Biochemist: An arginine sits on a helix of our target, an archaeal GrpE protein, in a site that also takes in several strands. We begin with an 83-residue minibinder.

The target is: MSEDSPEEETVEVTVEEPEVEPEPVDPLTEALQRAETAEKEIAYKEADLQNARKRFAQDRADLVRYGAQHLARRMISVLLDVERGLSTTGDDDGPAAGALRLLHDRLIAELKAAGVVRIEAKGHAFDPSKMEAITTVPASDEHPAGQVIEELEAGFMLHDRVLQASRVVVAA

The starting binder is: GEVREARFDGRTARAVQRGDYGLIVLQFPPADDADELIEEAARFLRSRGYEVSILRRRYEAVIKRADGSPLTAEDIARELARR

Structural biologist: That arginine is the target's R84. Every structure and outcome here is computed, and none has been confirmed by experiment. Each round makes one or more swaps in the template, meaning the best binder so far.

Biochemist: Does R57E/R58M leave binding unchanged?

Structural biologist: No, predicted binding goes down. In this binder loop, R57 skims target L80, E153 and Q164, while R58 lies against target E153 and hydrogen-bonds to R84 through its backbone. The variant has no reliable placement. Losing positive charge near E153 may hurt, but the swaps cannot be judged separately.

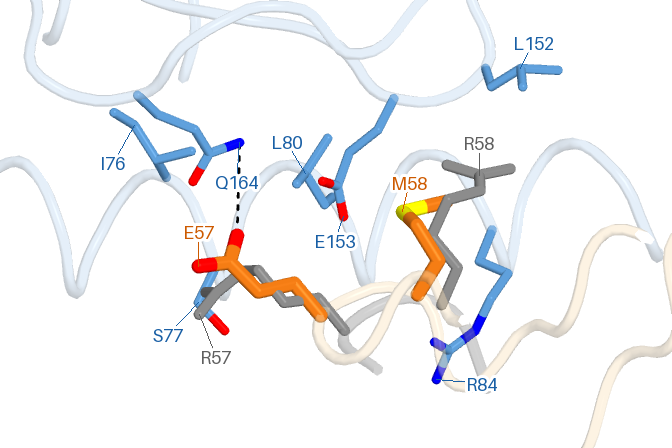
R57E/R58M near target L80, R84 and E153, with old side chains gray, new ones orange and target residues blue. These views use one predicted model apiece and draw its polar contacts as dashes; the text counts only contacts that most of the models share.

Biochemist: Does Y59A weaken or strengthen binding?

Structural biologist: Neither; the prediction is steady. The loop tyrosine rests against target R84, and alanine keeps no consistent contact, so that ring seems dispensable. The template stays.

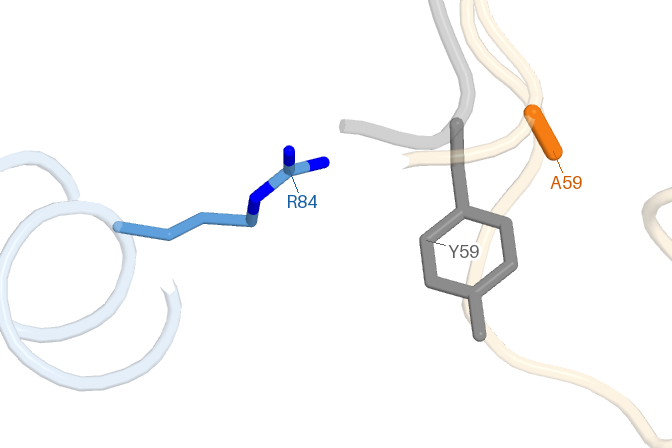
Y59A beside target R84.

Biochemist: Is L55V an upgrade or a downgrade?

Structural biologist: A sideways move, as modelled, so we keep leucine. In its loop it grazes target L152, E153 and R167, whereas valine settles against E153. Binder R57 gains a salt bridge to E153, but binder R18 and Y59 lose packing. Those changes may cancel.

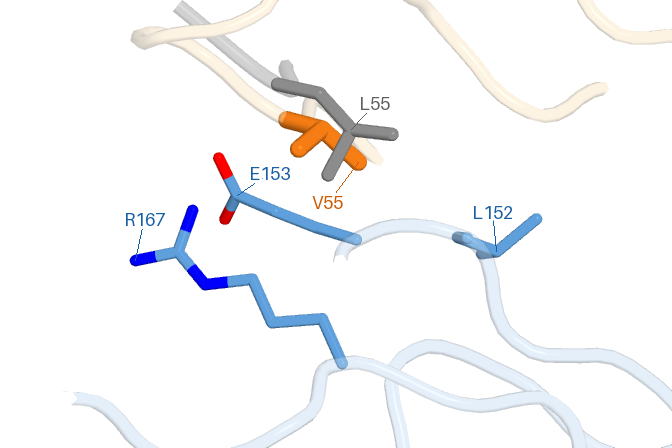
L55V with target L152, E153 and R167.

Biochemist: What is your best estimate for R18L/F28R?

Structural biologist: It weakens binding sharply, by this estimate. Both are loop positions: R18 forms a salt bridge with target E150, and the F28 backbone hydrogen-bonds to target R84. Afterwards the model cannot place the binder with confidence. Removing the bridge or bringing another arginine near R84 could each be responsible.

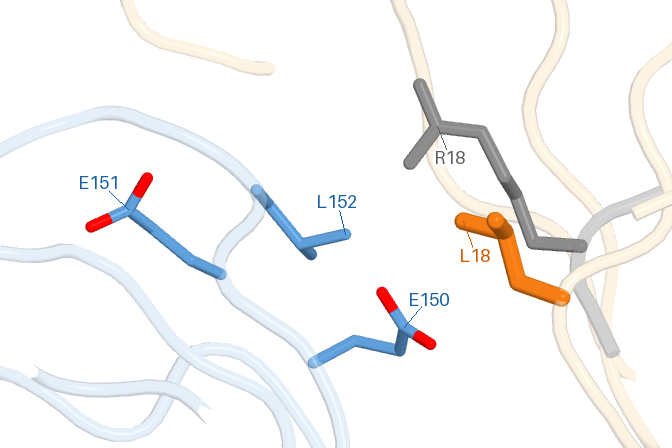
R18L, one of the paired swaps, near target E150, E151 and L152.

Biochemist: Is V62W a gain or a loss?

Structural biologist: A predicted loss. This valine, on the binder's fifth strand, sits against target L152. With tryptophan no dependable pose emerges, perhaps because the large ring has too little room.

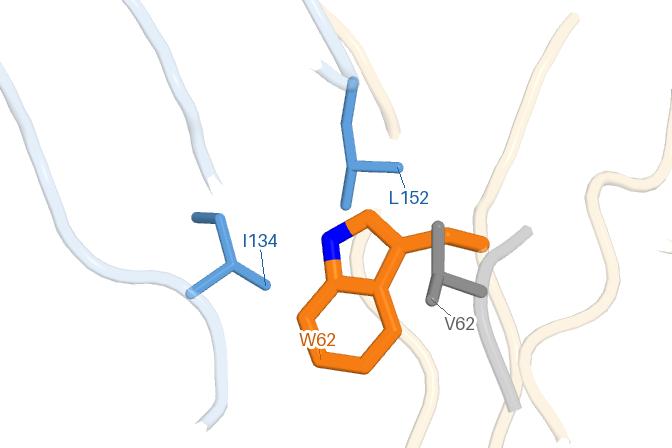
V62W beside target I134 and L152.

Biochemist: Does L23F leave binding unchanged?

Structural biologist: Yes, essentially, in the prediction. On the binder's third strand, leucine touches target T135 and V169; phenylalanine keeps V169 and trades T135 for E150. Either hydrophobic side chain appears acceptable, and the template keeps leucine.

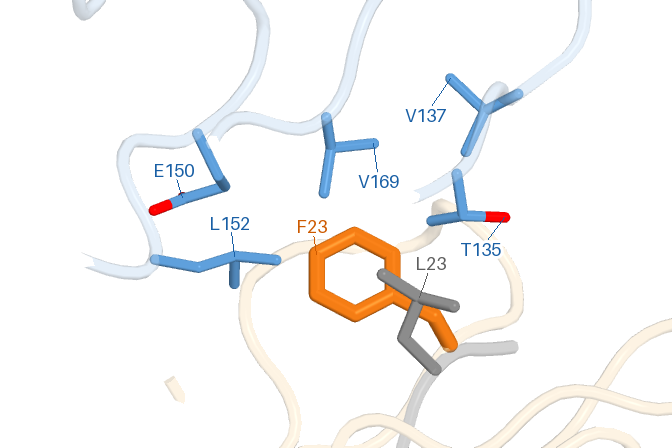
L23F among target T135, E150 and V169.

Biochemist: Does L55V/K64E weaken or strengthen binding?

Structural biologist: It is expected to weaken it greatly. K64, on the fifth strand, hydrogen-bonds to target T135 and the backbone of T136, and the variant's pose is too uncertain to read. L55V alone is neutral, so suspicion falls on the glutamate, which cannot donate those bonds, or on the combination.

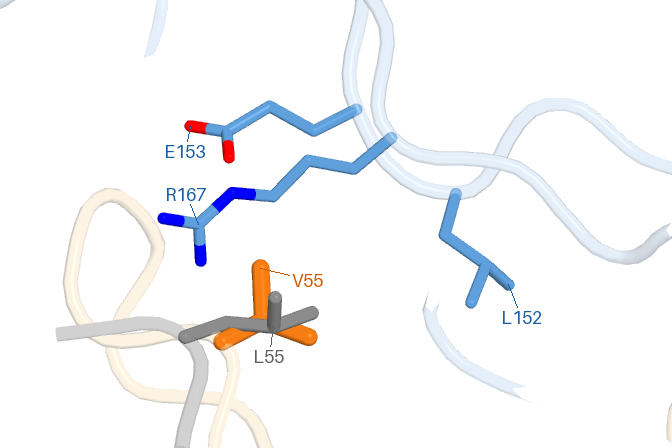
The L55V half of the pair, near target L152, E153 and R167.

Biochemist: Is K64V an upgrade or a downgrade?

Structural biologist: Neither, by the calculation, and lysine stays. Valine gives up the hydrogen bonds and only brushes target T135, while binder R56 picks up target R167 and the backbone of A165. The lysine's bonds thus look optional, and their loss alone probably does not explain the previous round.

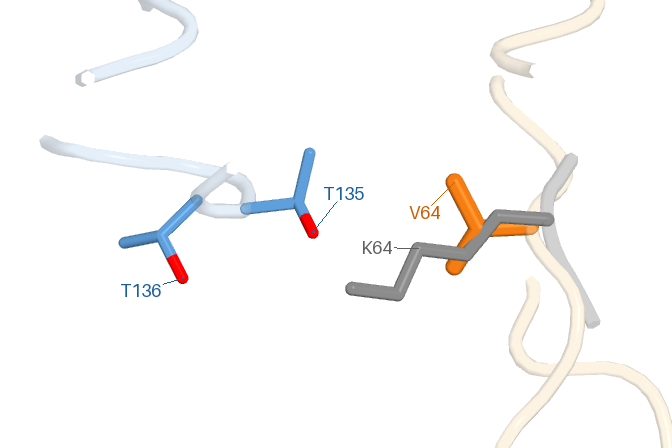
K64V next to target T135 and T136.

Biochemist: Would you estimate that E60K strengthens, weakens or preserves binding?

Structural biologist: Strengthens, by this estimate, and it becomes the template. The glutamate, on the fifth strand, has no lasting contact, and lysine only just reaches target L152. Elsewhere, binder P29 gains a backbone hydrogen bond to target R84 and binder R56 engages A165 and R167, though R18 loses packing against E150. A positive charge may better suit a surface carrying target E150 and E153.

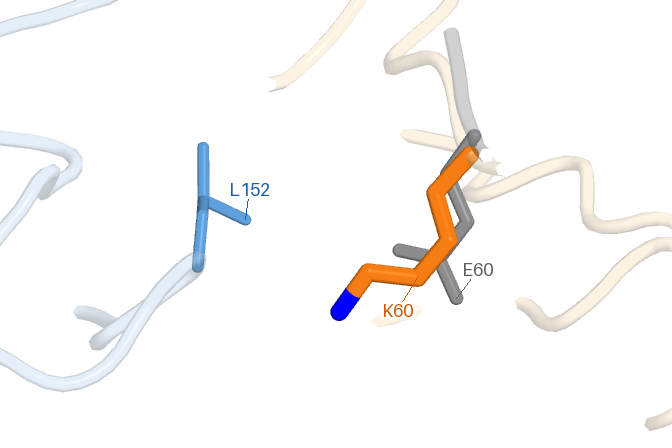
E60K near target L152.

Biochemist: In your view, is S53D a gain or a loss?

Structural biologist: Seemingly a loss, going by the model. On the fourth strand, serine and aspartate both make only glancing contact with target I134. Binder L23 moves from target V169 to L152, and K64 loses its bond to the T136 backbone. Added negative charge may be unwelcome, but the local contacts do not explain the drop.

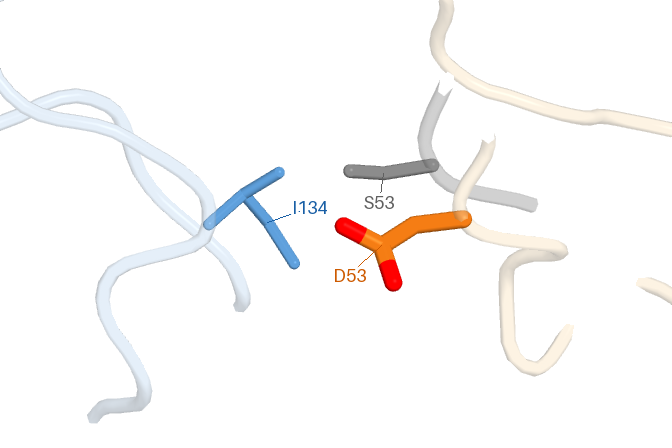
S53D beside target I134.

Biochemist: Does P29Y/L55K leave binding unchanged?

Structural biologist: No, computed binding falls steeply. In this template, the backbone of loop residue P29 bonds to target R84, and L55 lies against target L152 and E153. The variant finds no convincing pose. Losing proline's rigidity or putting a charge against L152 might be the cause; neither is tested alone.

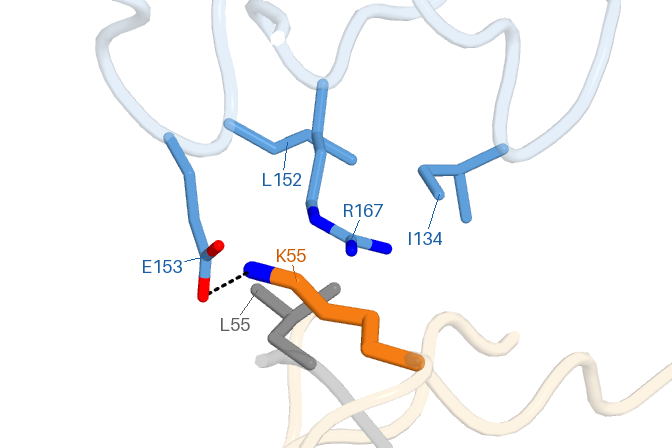
L55K, from the paired swaps, with target I134, L152, E153 and R167.

Biochemist: Does R57L/K60Y weaken or strengthen binding?

Structural biologist: Weakens, the model says. Here R57 touches target L80, forms a salt bridge with D81 and bonds to E153 through its backbone; leucine retains only L80. Tyrosine at 60 loses the light touch on target L152, and binder F28 and P29 let go of R84. Both swaps remove positive charge, so either could contribute.

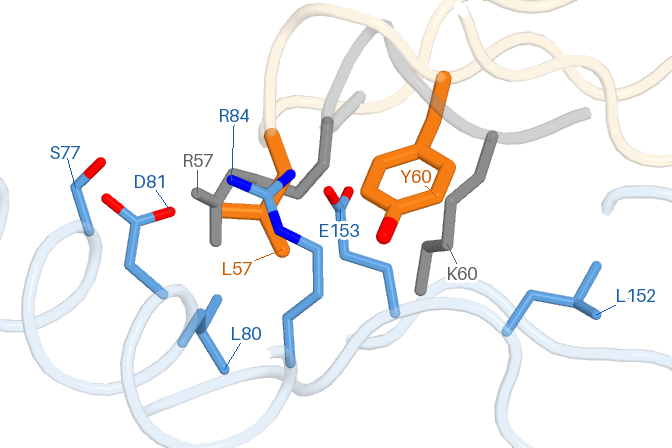
R57L/K60Y with target L80, D81, L152 and E153.

Biochemist: Is S53R an upgrade or a downgrade?

Structural biologist: A sideways move in predicted binding, so serine remains. Arginine lies along target I134 and hydrogen-bonds to its backbone, much closer contact than serine makes. Extra contact does not always bring a benefit.

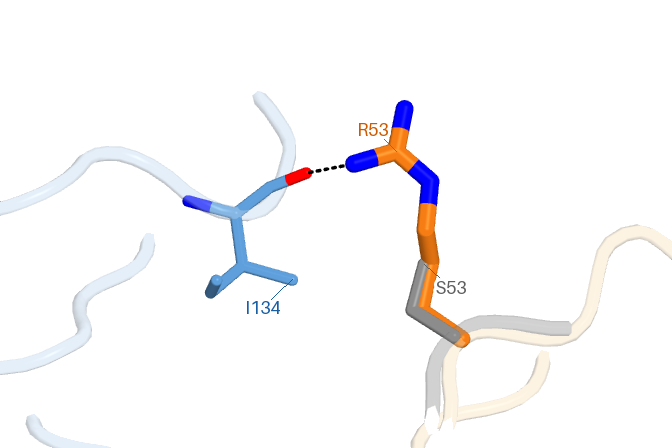
S53R next to target I134.

Biochemist: What would you estimate for F28Y?

Structural biologist: Much stronger binding, by this estimate, so it joins E60K in the template. Phenylalanine offers only a backbone hydrogen bond to target R84, whereas tyrosine nestles against R84, G85 and T88 on the helix. Glycine's lack of a side chain plausibly leaves room for the ring, and the hydroxyl may suit the polar surroundings. Binder D20 and Y21 also gain target V137 and T135 respectively, while L23 loses T135 and V169.

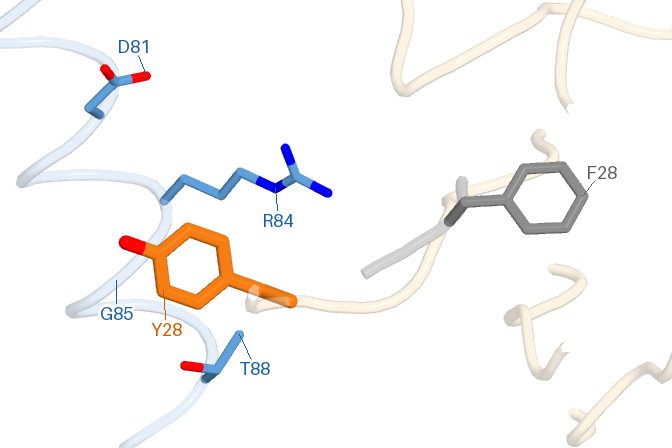
F28Y with target D81, R84, G85 and T88, the old binder laid onto the new pose.

Biochemist: Is L55Y a gain or a loss?

Structural biologist: A large loss, as predicted. Leucine now fits against target I134, L152 and E153. Tyrosine exchanges E153 for R167 and the binder shifts, with binder D20 leaving target V137 and Y21 losing its hydrogen bond to E150. I infer that the ring is too bulky for this spot.

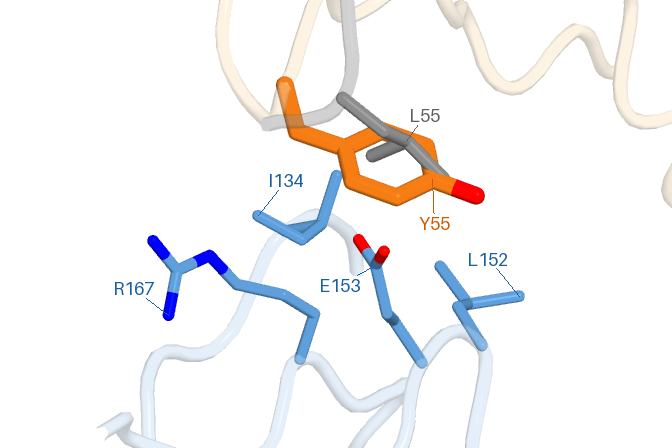
L55Y among target I134, L152, E153 and R167.

Biochemist: Does D20T/R56P leave binding unchanged?

Structural biologist: No, modelled binding goes up, and both loop swaps enter the template. D20 rests on target V137, while threonine lightly meets V137 and P138. R56 has a salt bridge to target E153 and bonds to the A154 and A165 backbones, but sits near the like-charged R167. Proline simply leans on R167, and binder L23 gains target L152. Relieved repulsion or a stiffer loop could help, though neither swap can take the credit alone.

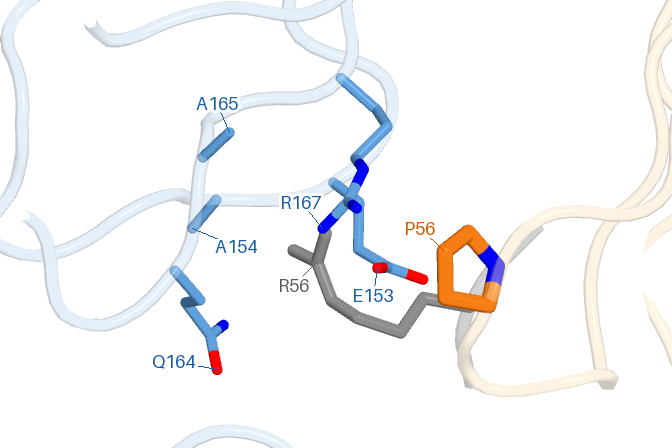
R56P, one of the paired swaps, with target E153, A165 and R167.

Biochemist: Does R18I weaken or strengthen binding?

Structural biologist: It weakens it severely in the prediction. Arginine both lies against target E150 and pairs with its charge; with isoleucine, the binder has no trustworthy pose. This single swap suggests the salt bridge is an anchor, consistent with the R18L/F28R result.

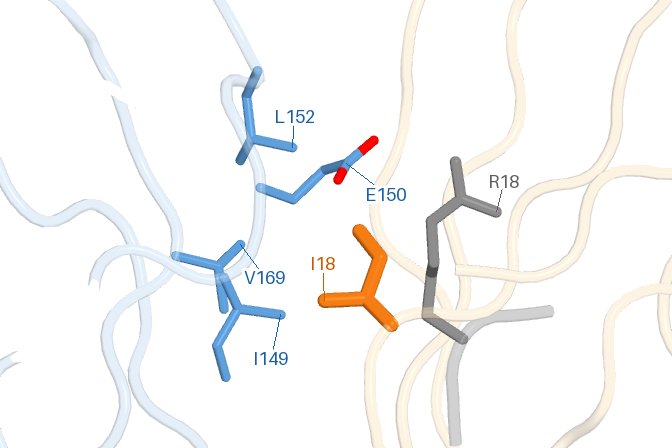
R18I near target I149, E150, L152 and V169.

Biochemist: Is L23E an upgrade or a downgrade?

Structural biologist: A major downgrade, as computed. Leucine sits against target L152, which glutamate scarcely reaches, and binder R18 and Y21 lose their bonds to target E150. Since phenylalanine is tolerated in an earlier template, the likely trouble is a negative charge on a hydrophobic patch close to E150.

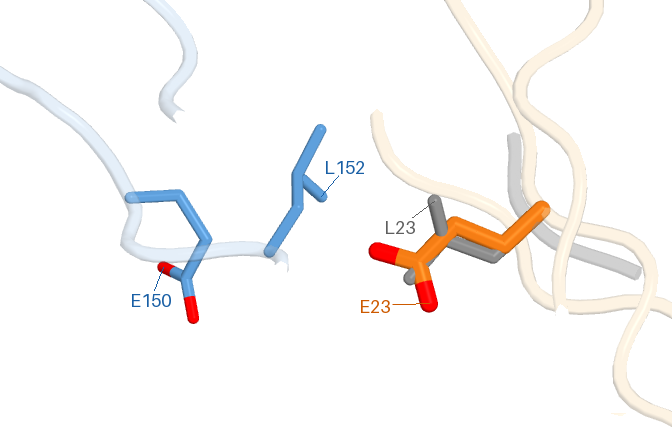
L23E beside target E150 and L152.

Biochemist: Which design comes out best overall?

Structural biologist: The one carrying D20T/F28Y/R56P/E60K. Its predicted binding is far better than the starting binder's, and its interface is modelled with confidence.

Its sequence is: GEVREARFDGRTARAVQRGTYGLIVLQYPPADDADELIEEAARFLRSRGYEVSILPRRYKAVIKRADGSPLTAEDIARELARR

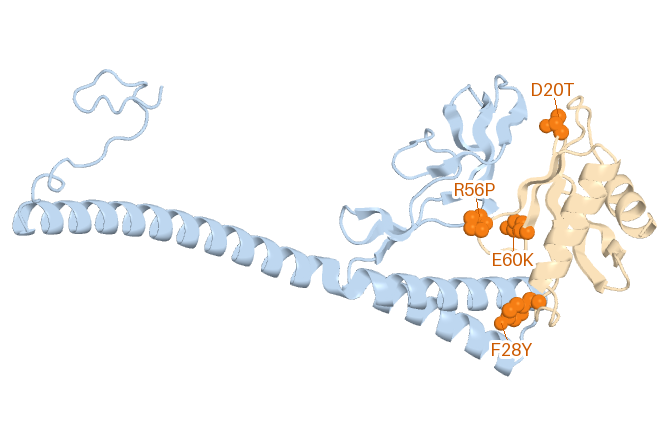
The final complex, with the target pale blue, the binder pale orange and side chains that differ from the start as orange spheres.

Biochemist: So what does this target want from a binder?

Structural biologist: The predictions favor a grip on both helix and strands. At the helix, they favor tyrosine at binder position 28, against target R84, G85 and T88, with binder R57 reaching D81. At the strands, they favor arginine at 18 for target E150, which binder Y21 also bonds to, and lysine at 60 by the L152 backbone. The hydrophobic surface around target I134 and L152 suits nonpolar residues: leucine or phenylalanine at binder 23, leucine or valine at 55, and valine at 62. Proline at 56, against target R167, is favored together with threonine at 20. Binder positions 59 and 64 tolerate alanine and valine respectively.

The predictions argue against stripping the charge from binder 18, putting large rings at 55 or 62, and placing acidic residues at 23 or 53. Replacing R57 and putting glutamate at 64 also look risky, though that evidence comes only from paired swaps.